The target is a DUF2267 domain-containing protein.

Target sequence: MLKEYTKEELWKLYEKLPGELKEAVFSEETADTIFNVCTRNGIEDDRISEIARYVGRVLLGVLPPEDFPEALEKEVKLKKDLAKKVFQEINRFIFYPVKAQLEELYRIEIAPPAKPTKITPPPEEKPPTPSEKDVYRETIE

Starting binder sequence: DIEELFEEAEYLADELENGDLDDEERAELLREFARTFFRLGIVSDMIEDEERYRRLYRRYRRLKREAQ

In silico complex, binder last:
């Protein structure tokens, strides 16, 4: 079970992490990113600290990134769509910079879980139109 | 590292609870406290003194509620 690690075991895992992951775990930038992502999505403080805990678990090698959105949904009680959105942003800004280290740590391929964020069968096919005018209008609501 | 984070967070909480702060100063310190507290959140599974962490969390919630 993923939750059977003692604090001592977690510190041992931390000590074996590559330097990039060790830095990410204690980084002020990591915390700022979590806060900004959560605040942008209307998530309140007590859930932010829970989300931070699960980010820490991923960085320590005890929660695979592909299981992170389910952890947010089931344990932090975020709605499924919100959990996916938070994961997409956390993955982009926190996990991607250390992707190589995470893939080696878990001995898995991280890229495939990120594909659902982009493979909507009718994606934004609009971009194929070479209509730069529409993009330039910025008449967005 | 964790001890330093706790000391910083507790210092900020003391300033927020006891200080003669105007509204701008209070908002700034609360933001700093939140940042430090969320850094503890990332490593919360490794915190030995769980009661200290839980107590700090309750202080943060109270201070945030009072600042709204």
């Amino acid at each position: 079970m993923l939750k059977e690690y003692t604090k001592e075991e977690l510190w041992k895992l931390y000590e074996k992490l590559p330097g990039e992951l060790k830095e990410a775990v204690f980084s002020e930038e990591t915390a700022d990113t979590i806060f900004n992502v959560c605040t942008r999505n209307g998530i309140e403080d007590d859930r932010i600290s829970e989300i931070a805990r699960y980010v820490g678990r991923v960085l320590l090698g005890v929660l695979p990134p592909e299981d992170f959105p389910e952890a947010l949904e089931k344990e932090v009680k975020l709605k499924k769509d919100l959990a996916k959105k938070v994961f997409q942003e956390i993955n982009r800004f926190i996990f991607y910079p250390v992707k190589a280290q995470l893939e080696e740590l878990y001995r898995i391929e991280i890229a495939p879980p990120a594909k659902p964020t982009k493979i909507t069968p009718p994606p934004e096919e609009k971009p194929p139109t070479p209509s730069e005018k529409d993009v330039y209008r910025e008449t967005i609501e | 590292d964790i001890e330093e984070l706790f000391e910083e967070a507790e210092y900020l909480a003391d300033e927020l609870e006891n200080g003669d702060l105007d509204d701008e100063e209070r908002a700034e310190l609360l933001r700093e406290f939140a940042r430090t507290f969320f850094r503890l959140g990332i490593v919360s599974d490794m915190i030995e003194d769980e009661e200290r962490y839980r107590r700090l969390y309750r202080r943060y919630r109270r201070l945030k509620r009072e600042a709204q």

All structures here, and the effects of all mutations, are computed predictions rather than measurements.

With p.Ser44Asn + p.Ile47Val in the binder, affinity for the target will probably decrease. Ser44, on the binder's second helix, only grazes target Arg53, whereas Asn44 rests against it. Loop residue 47 stays at the edge of target Lys7 as either Ile or Val, but binder Glu50 loses its packing against that lysine. This loss may outweigh the new contact, though neither mutation can be singled out. The starting design remains the incumbent, the best so far and the parent of the next mutant.

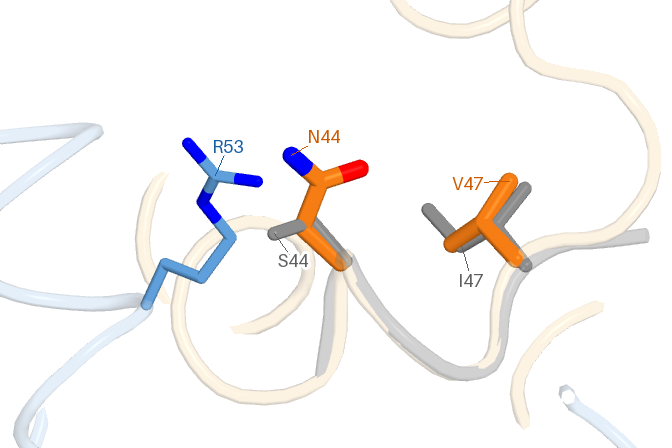
The p.Ser44Asn + p.Ile47Val mutant near target Arg53, with old side chains in gray, new ones in orange and target residues in blue. These views use one predicted model apiece and draw its polar contacts as dashes; the text counts only contacts that most of the models share.

With p.Gly41Glu in place, the binder is predicted to underperform the incumbent. Gly41, on the second helix, lies close enough to target Arg53 for a hydrogen bond between their backbones. Glu41 instead packs against and hydrogen-bonds to target Ser49, while binder Phe38 loses that serine and binder Ile42 loses target Val25. The long side chain seems to make room for itself at its neighbours' expense.

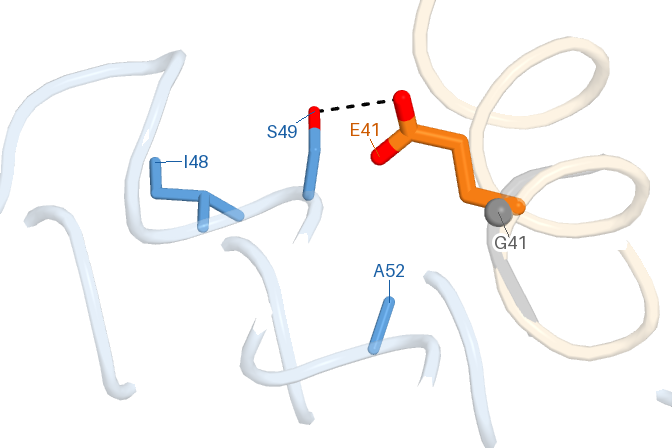
The p.Gly41Glu mutation beside target Ile48, Ser49 and Ala52.

After p.Phe38Tyr + p.Ile42Leu, predicted affinity roughly holds. Both sit on the second helix. Tyr38 keeps the ring's contacts with target Phe35, Ile48 and Ser49 and adds a hydrogen bond to target Asp45. Leu42 occupies much the same patch as isoleucine, against target Val25, Thr30, Ile34 and Ala52, trading Ala31 for Val55. These conservative changes appear to preserve the hydrophobic packing, and the incumbent stays.

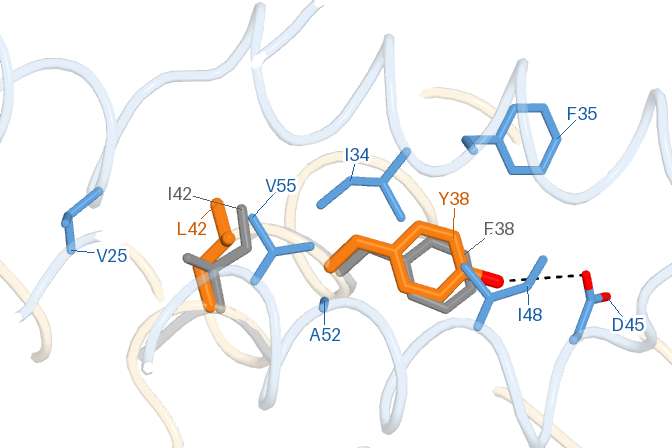
The p.Phe38Tyr + p.Ile42Leu mutant among target Val25, Ile34, Phe35, Asp45, Ile48, Ala52 and Val55.

The next mutant is p.Asp45Ser + p.Glu50Arg, and its computed standing is far below the incumbent's. Binder Asp45, on the second helix, forms salt bridges with target Arg53 and Arg57, which serine scarcely reaches. On the third helix, Arg50 still lies against target Lys7 but cannot pair with it as glutamate does. Taking two acids away from a basic surface is the likely cause, although their shares cannot be separated.

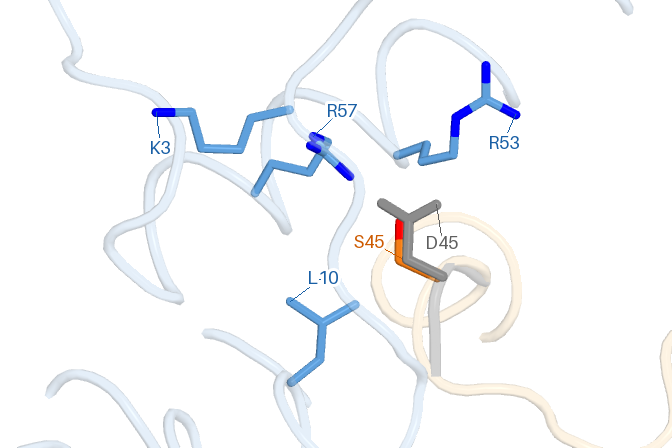
The p.Asp45Ser mutation with target Lys3, Leu10, Arg53 and Arg57.

In the case of p.Lys64Val, affinity will probably stay about where it is. Lys64, on the third helix, forms a salt bridge with target Asp45, while valine merely brushes target Glu44. Binder Tyr60 also lets go of target Asp45, and binder Tyr57 gains a hydrogen bond to target Asp46. Either the lost contacts count for little or the new bond offsets them. The mutation is not kept.

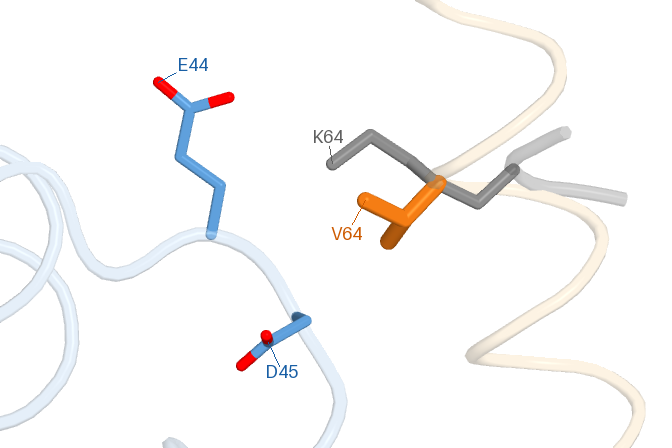
The p.Lys64Val mutation near target Glu44 and Asp45.

Carrying p.Phe38Tyr + p.Tyr60Phe, the binder is predicted to outperform the incumbent. Tyr38 sits against target Phe35, Ile48 and Ser49, as phenylalanine does. Phe60 gives up the tyrosine's hydrogen bond and packing with target Asp45 and finds no lasting partner, while binder Arg61 gains a salt bridge to target Asp46. The third helix may meet this acidic patch more favourably, but neither mutation can take the credit alone. Both go forward in the new incumbent.

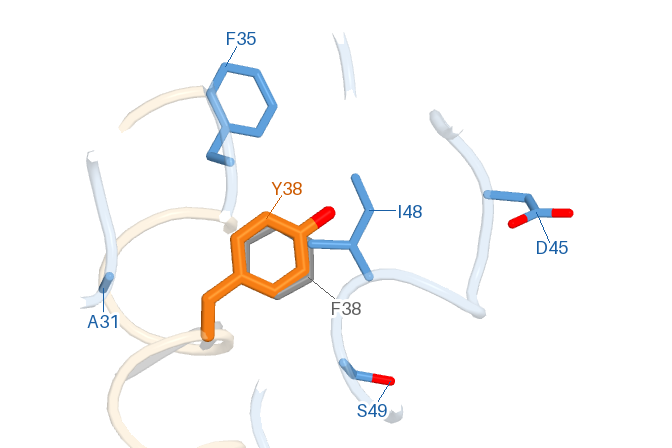
The p.Phe38Tyr mutation with target Ala31, Phe35, Asp45, Ile48 and Ser49.

As a result of p.Tyr38Arg, modelled affinity decreases. Arginine still reaches target Phe35 and Ile48 and adds a hydrogen bond to the backbone of target Ala31, but the tyrosine's contact with target Ser49 is gone. A flexible, charged chain is presumably a poorer cover for this largely hydrophobic surface than a flat aromatic ring.

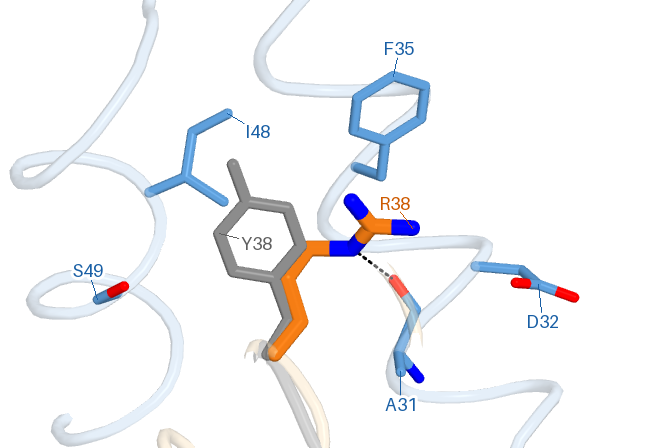
The p.Tyr38Arg mutation among target Ala31, Asp32, Phe35, Ile48 and Ser49.

For p.Leu5Asp, the prediction places the mutant below the incumbent. Leu5, on the first helix, leans on target Phe26, whereas aspartate makes no stable contact with the target. Binder Arg39 also loses its hydrogen bond to the backbone of that phenylalanine. Replacing a hydrophobic partner with a carboxylate probably unsettles the arrangement around the ring.

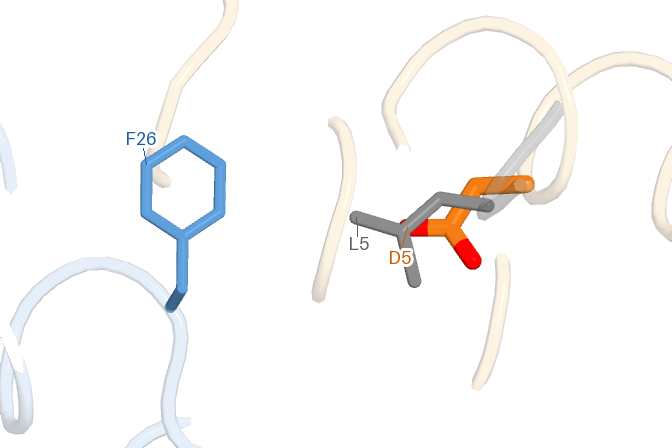
The p.Leu5Asp mutation beside target Phe26.

Given p.Ile42Thr, affinity for the target will probably fall. Ile42 nestles among target Val25, Thr30, Ala31, Ile34 and Ala52, and threonine retains only Val25. Both side chains are β-branched, so the likely trouble is that threonine is smaller and more polar, leaving the pocket underfilled and bringing a hydroxyl into mostly nonpolar surroundings.

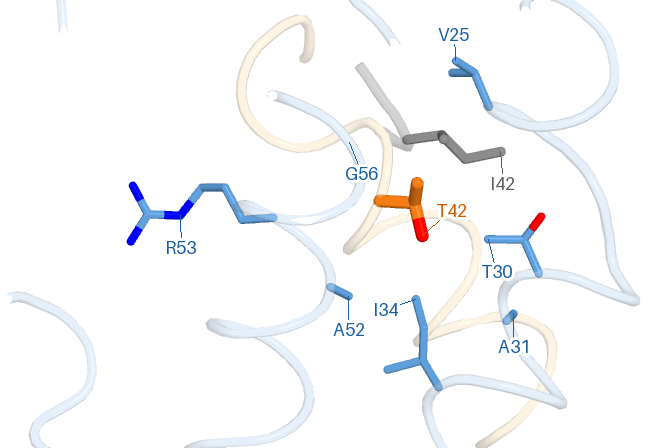
The p.Ile42Thr mutation with target residues including Val25, Thr30, Ala31, Ile34 and Ala52.

With p.Gly41Gln in place, the binder is expected to underperform the incumbent. Gly41 now makes only glancing contact with target Ser49, Ala52 and Arg53. Glutamine presses against Ser49 and hydrogen-bonds to it, and binder Tyr57 moves into contact with that serine as binder Phe37 leaves. Since the neutral amide fares like the earlier glutamate, size looks a likelier problem than charge.

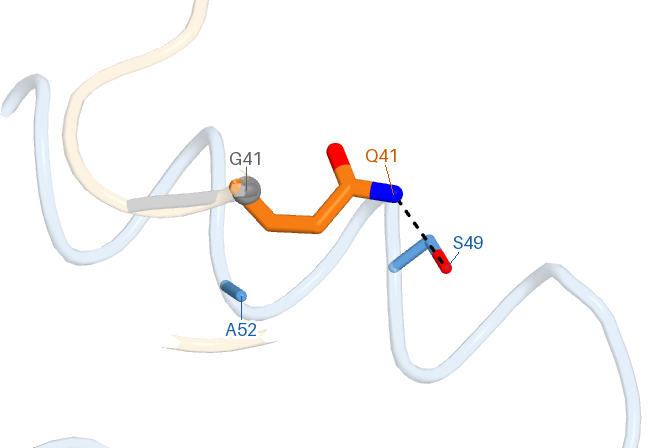
The p.Gly41Gln mutation beside target Ser49 and Ala52.

Following p.Tyr57Phe, computed affinity is about unchanged. Tyr57, on the third helix, both rests on target Asp46 and hydrogen-bonds to it, and phenylalanine keeps only the packing. The hydroxyl seems to add little, as is common where water can supply an equivalent bond. The incumbent keeps its tyrosine.

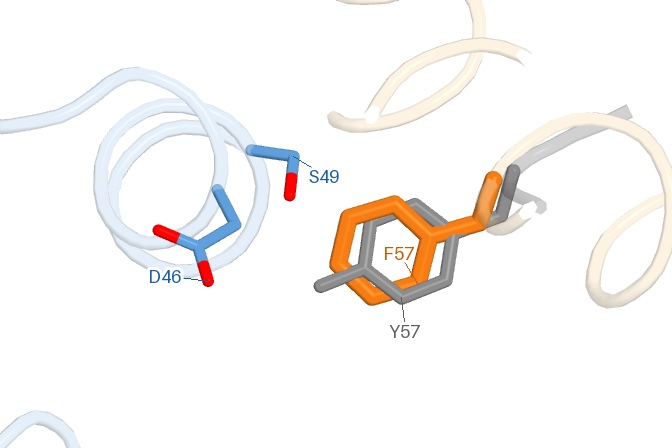
The p.Tyr57Phe mutation near target Asp46 and Ser49.

For p.Arg35Asn + p.Gly41Glu, the predicted standing is about level with the incumbent. On the second helix, Arg35 forms salt bridges with target Glu28 and Asp32, and Asn35 replaces them with hydrogen bonds to Asp32 and the Glu28 backbone. Glu41 again engages target Ser49 and this time also pairs with target Arg53, which gains a hydrogen bond with binder Ser44 but loses its salt bridge to binder Asp45. Binder Phe37 and Tyr38 both come off target Ser49. Gains and losses may cancel, so glutamate at 41 is tolerable in this setting, but neither mutation is kept.

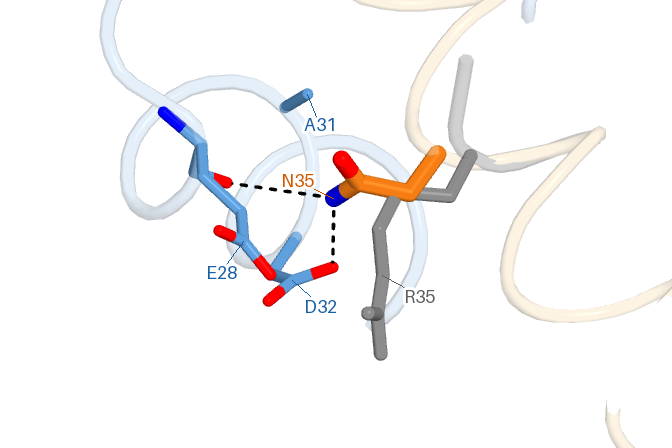
The p.Arg35Asn mutation with target Glu28, Ala31 and Asp32.

In the event of p.Ile42Tyr + p.Val43Thr, affinity will probably drop steeply. In the incumbent, Ile42 fills the pocket around target Ile34 and Ala52, and its neighbour Val43 lies against target Phe26. The mutant cannot be placed reliably on the target, so there are no new contacts to interpret. Tyrosine may be too bulky for the pocket and threonine too polar for the ring, but both ideas are conjecture.

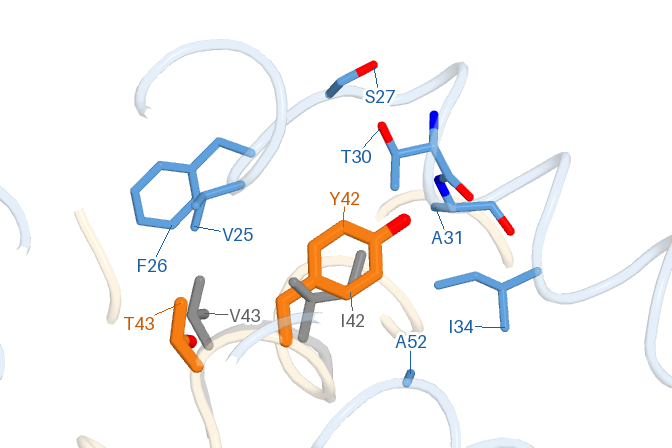
The p.Ile42Tyr + p.Val43Thr mutant with target Val25, Phe26, Ser27, Thr30, Ala31, Ile34 and Ala52.

Bearing p.Ser44Gln + p.Asp45Val, the binder is predicted to trail the incumbent. Gln44 lies along target Arg53, which serine hardly meets. Val45 contacts target Leu10 and Arg57 and makes a backbone hydrogen bond to target Lys7, but the aspartate's salt bridges to both arginines are gone. The added packing apparently cannot replace them, though Gln44 may share in the decline.

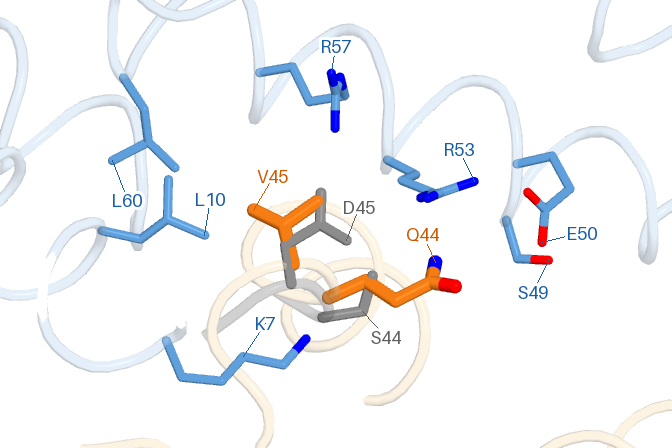
The p.Ser44Gln + p.Asp45Val mutant with target residues including Lys7, Leu10, Arg53 and Arg57.

As a result of p.Leu5Ile + p.Met46Ser, predicted affinity decreases sharply. Met46, on the second helix, reaches among target Leu10, Trp11 and Leu60, with a backbone hydrogen bond to Trp11, while Leu5 meets target Phe26. No trustworthy binding arrangement emerges for the mutant. Shrinking methionine to a small polar residue is the more drastic change and the natural suspect, but a contribution from Ile5 cannot be excluded.

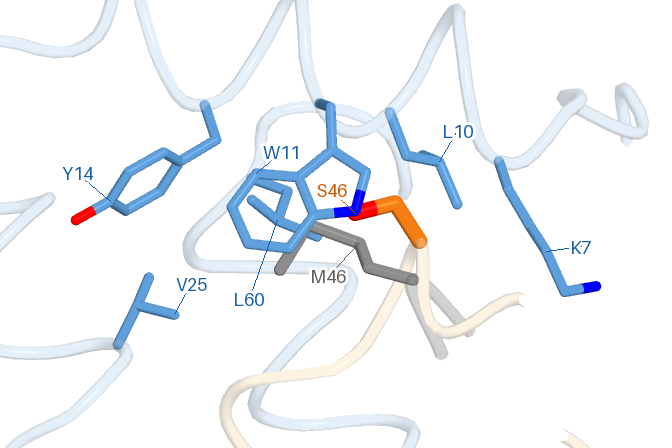
The p.Met46Ser mutation, laid onto the earlier design's pose, with target Lys7, Leu10, Trp11, Tyr14, Val25 and Leu60.

The next mutant is p.Gly41Ala, and its computed standing is above the incumbent's. Where glycine only skims the surface, alanine sets a methyl group against target Ser49. Binder Phe37 loses that serine and binder Ile42 loses target Val25, so the contacts alone do not explain the gain. Alanine favours a helix more than glycine does, and it may steady the second helix while fitting a space that longer side chains crowd. This mutant becomes the incumbent.

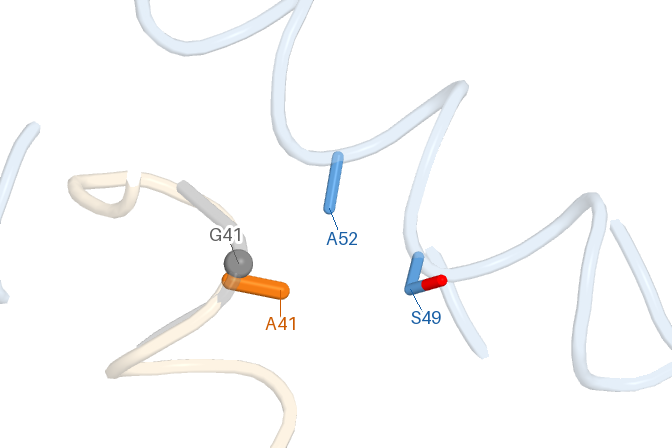
The p.Gly41Ala mutation beside target Ser49 and Ala52.

With p.Ile42Leu, affinity will probably stay much the same. Leucine keeps the isoleucine's contacts with target Thr30, Ala31, Ile34 and Ala52 and extends to Val55, while binder Val43 picks up target Val25. The pocket seems about equally content with either isomer, and the extra contacts bring no clear benefit. Ile42 stays.

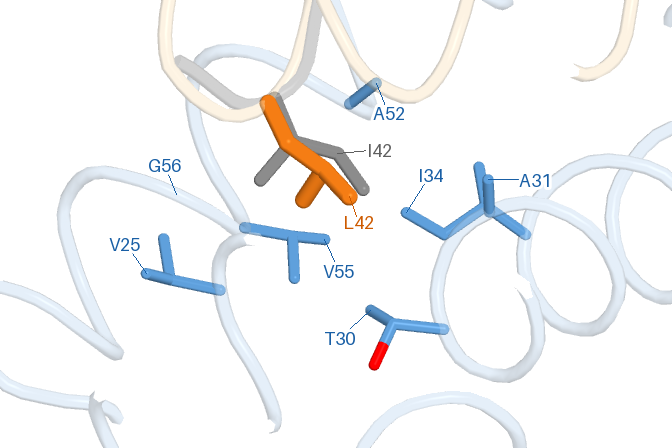
The p.Ile42Leu mutation among target Val25, Thr30, Ala31, Ile34, Ala52, Val55 and Gly56.

With p.Asp45Leu + p.Tyr53Arg in place, the binder is predicted to underperform the incumbent by a wide margin. Leu45 exchanges the aspartate's salt bridges for packing against target Leu10, Arg57 and Leu60. On the third helix, binder Tyr53 just brushes target Ser49, and its replacement puts a positive charge near the target's own Arg53. Binder Val43 and Met46 gain some packing, but lost attraction and added repulsion together probably overwhelm it.

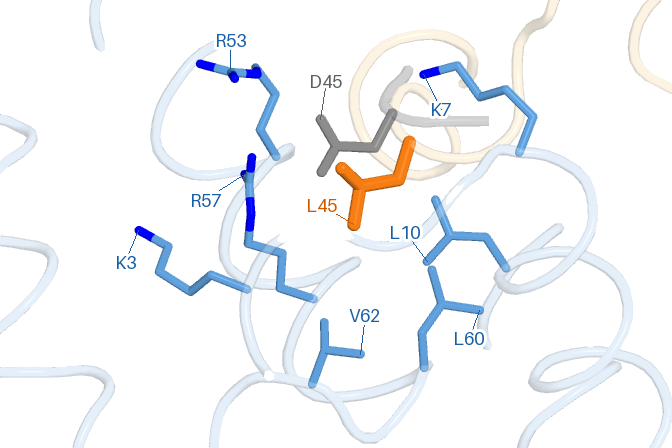
The p.Asp45Leu mutation with target residues including Leu10, Arg53, Arg57 and Leu60.

As a result of p.Asp45Phe, modelled affinity decreases. The ring spreads across target Leu10, Arg53, Gly56, Arg57 and Leu60, and there is a backbone hydrogen bond to target Lys7. The salt bridges to the arginines disappear, however, and binder Arg35 loses its packing against target Asp32. With position 45 changed alone, this is the cleanest sign that negative charge matters more here than broad contact.

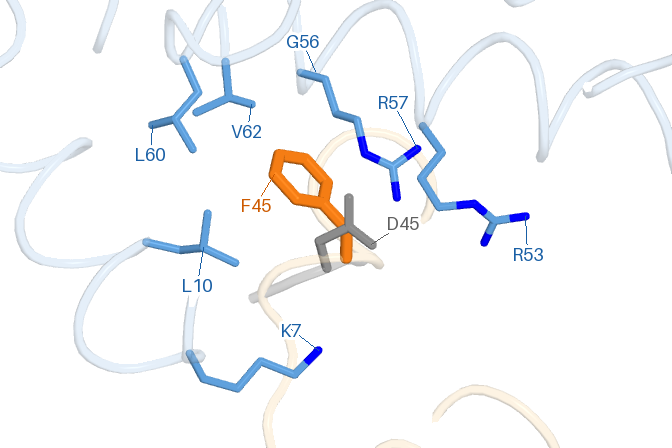
The p.Asp45Phe mutation among target Lys7, Leu10, Arg53, Gly56, Arg57, Leu60 and Val62.

The best design overall carries p.Phe38Tyr + p.Gly41Ala + p.Tyr60Phe. It is predicted to bind better than the starting design, and its interface is modelled with confidence.

Final binder sequence: DIEELFEEAEYLADELENGDLDDEERAELLREFARTFYRLAIVSDMIEDEERYRRLYRRFRRLKREAQ

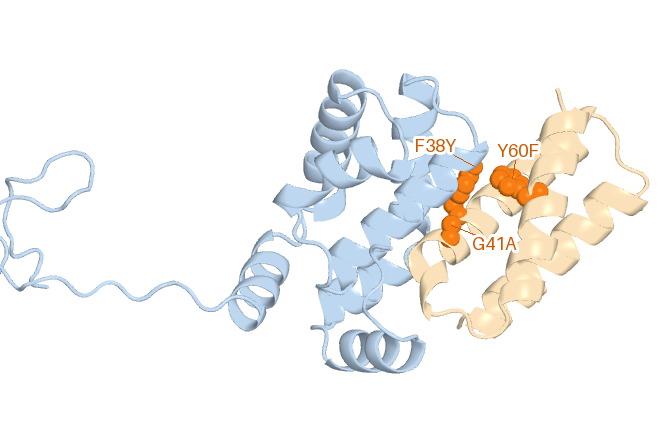
The whole final complex, with the target in pale blue, the binder in pale orange and the side chains that differ from the start as orange spheres.

The predictions favour a binder whose second helix carries most of the interface. Position 38 suits an aromatic ring against target Phe35, Ile48 and Ser49, and in the final model Tyr38 also hydrogen-bonds to target Asp45. Position 42 suits isoleucine or leucine in the pocket formed by target Thr30, Ala31, Ile34 and Ala52. At 41, facing target Ser49, alanine does best of the residues tried, while longer side chains at most break even. Binder Met46, against target Leu10, Trp11 and Leu60, and binder Leu5 and Val43, around target Phe26, appear best left hydrophobic, though the evidence for 43 and 46 comes only from double mutants.

Beside this packing, the predictions favour complementary charge, above all binder Asp45 facing target Arg53 and Arg57, since every mutant lacking it fares worse. Binder Glu50 opposite target Lys7 may help too. There is more latitude at binder positions 35, 57, 60 and 64, where individual polar contacts can be lost or exchanged with no net predicted cost. The changes to avoid are small polar or charged residues at the hydrophobic positions, probably excess bulk at 41 and 42 and positive charge near the target's basic patch, and any trade of the salt bridges at binder position 45 for extra packing.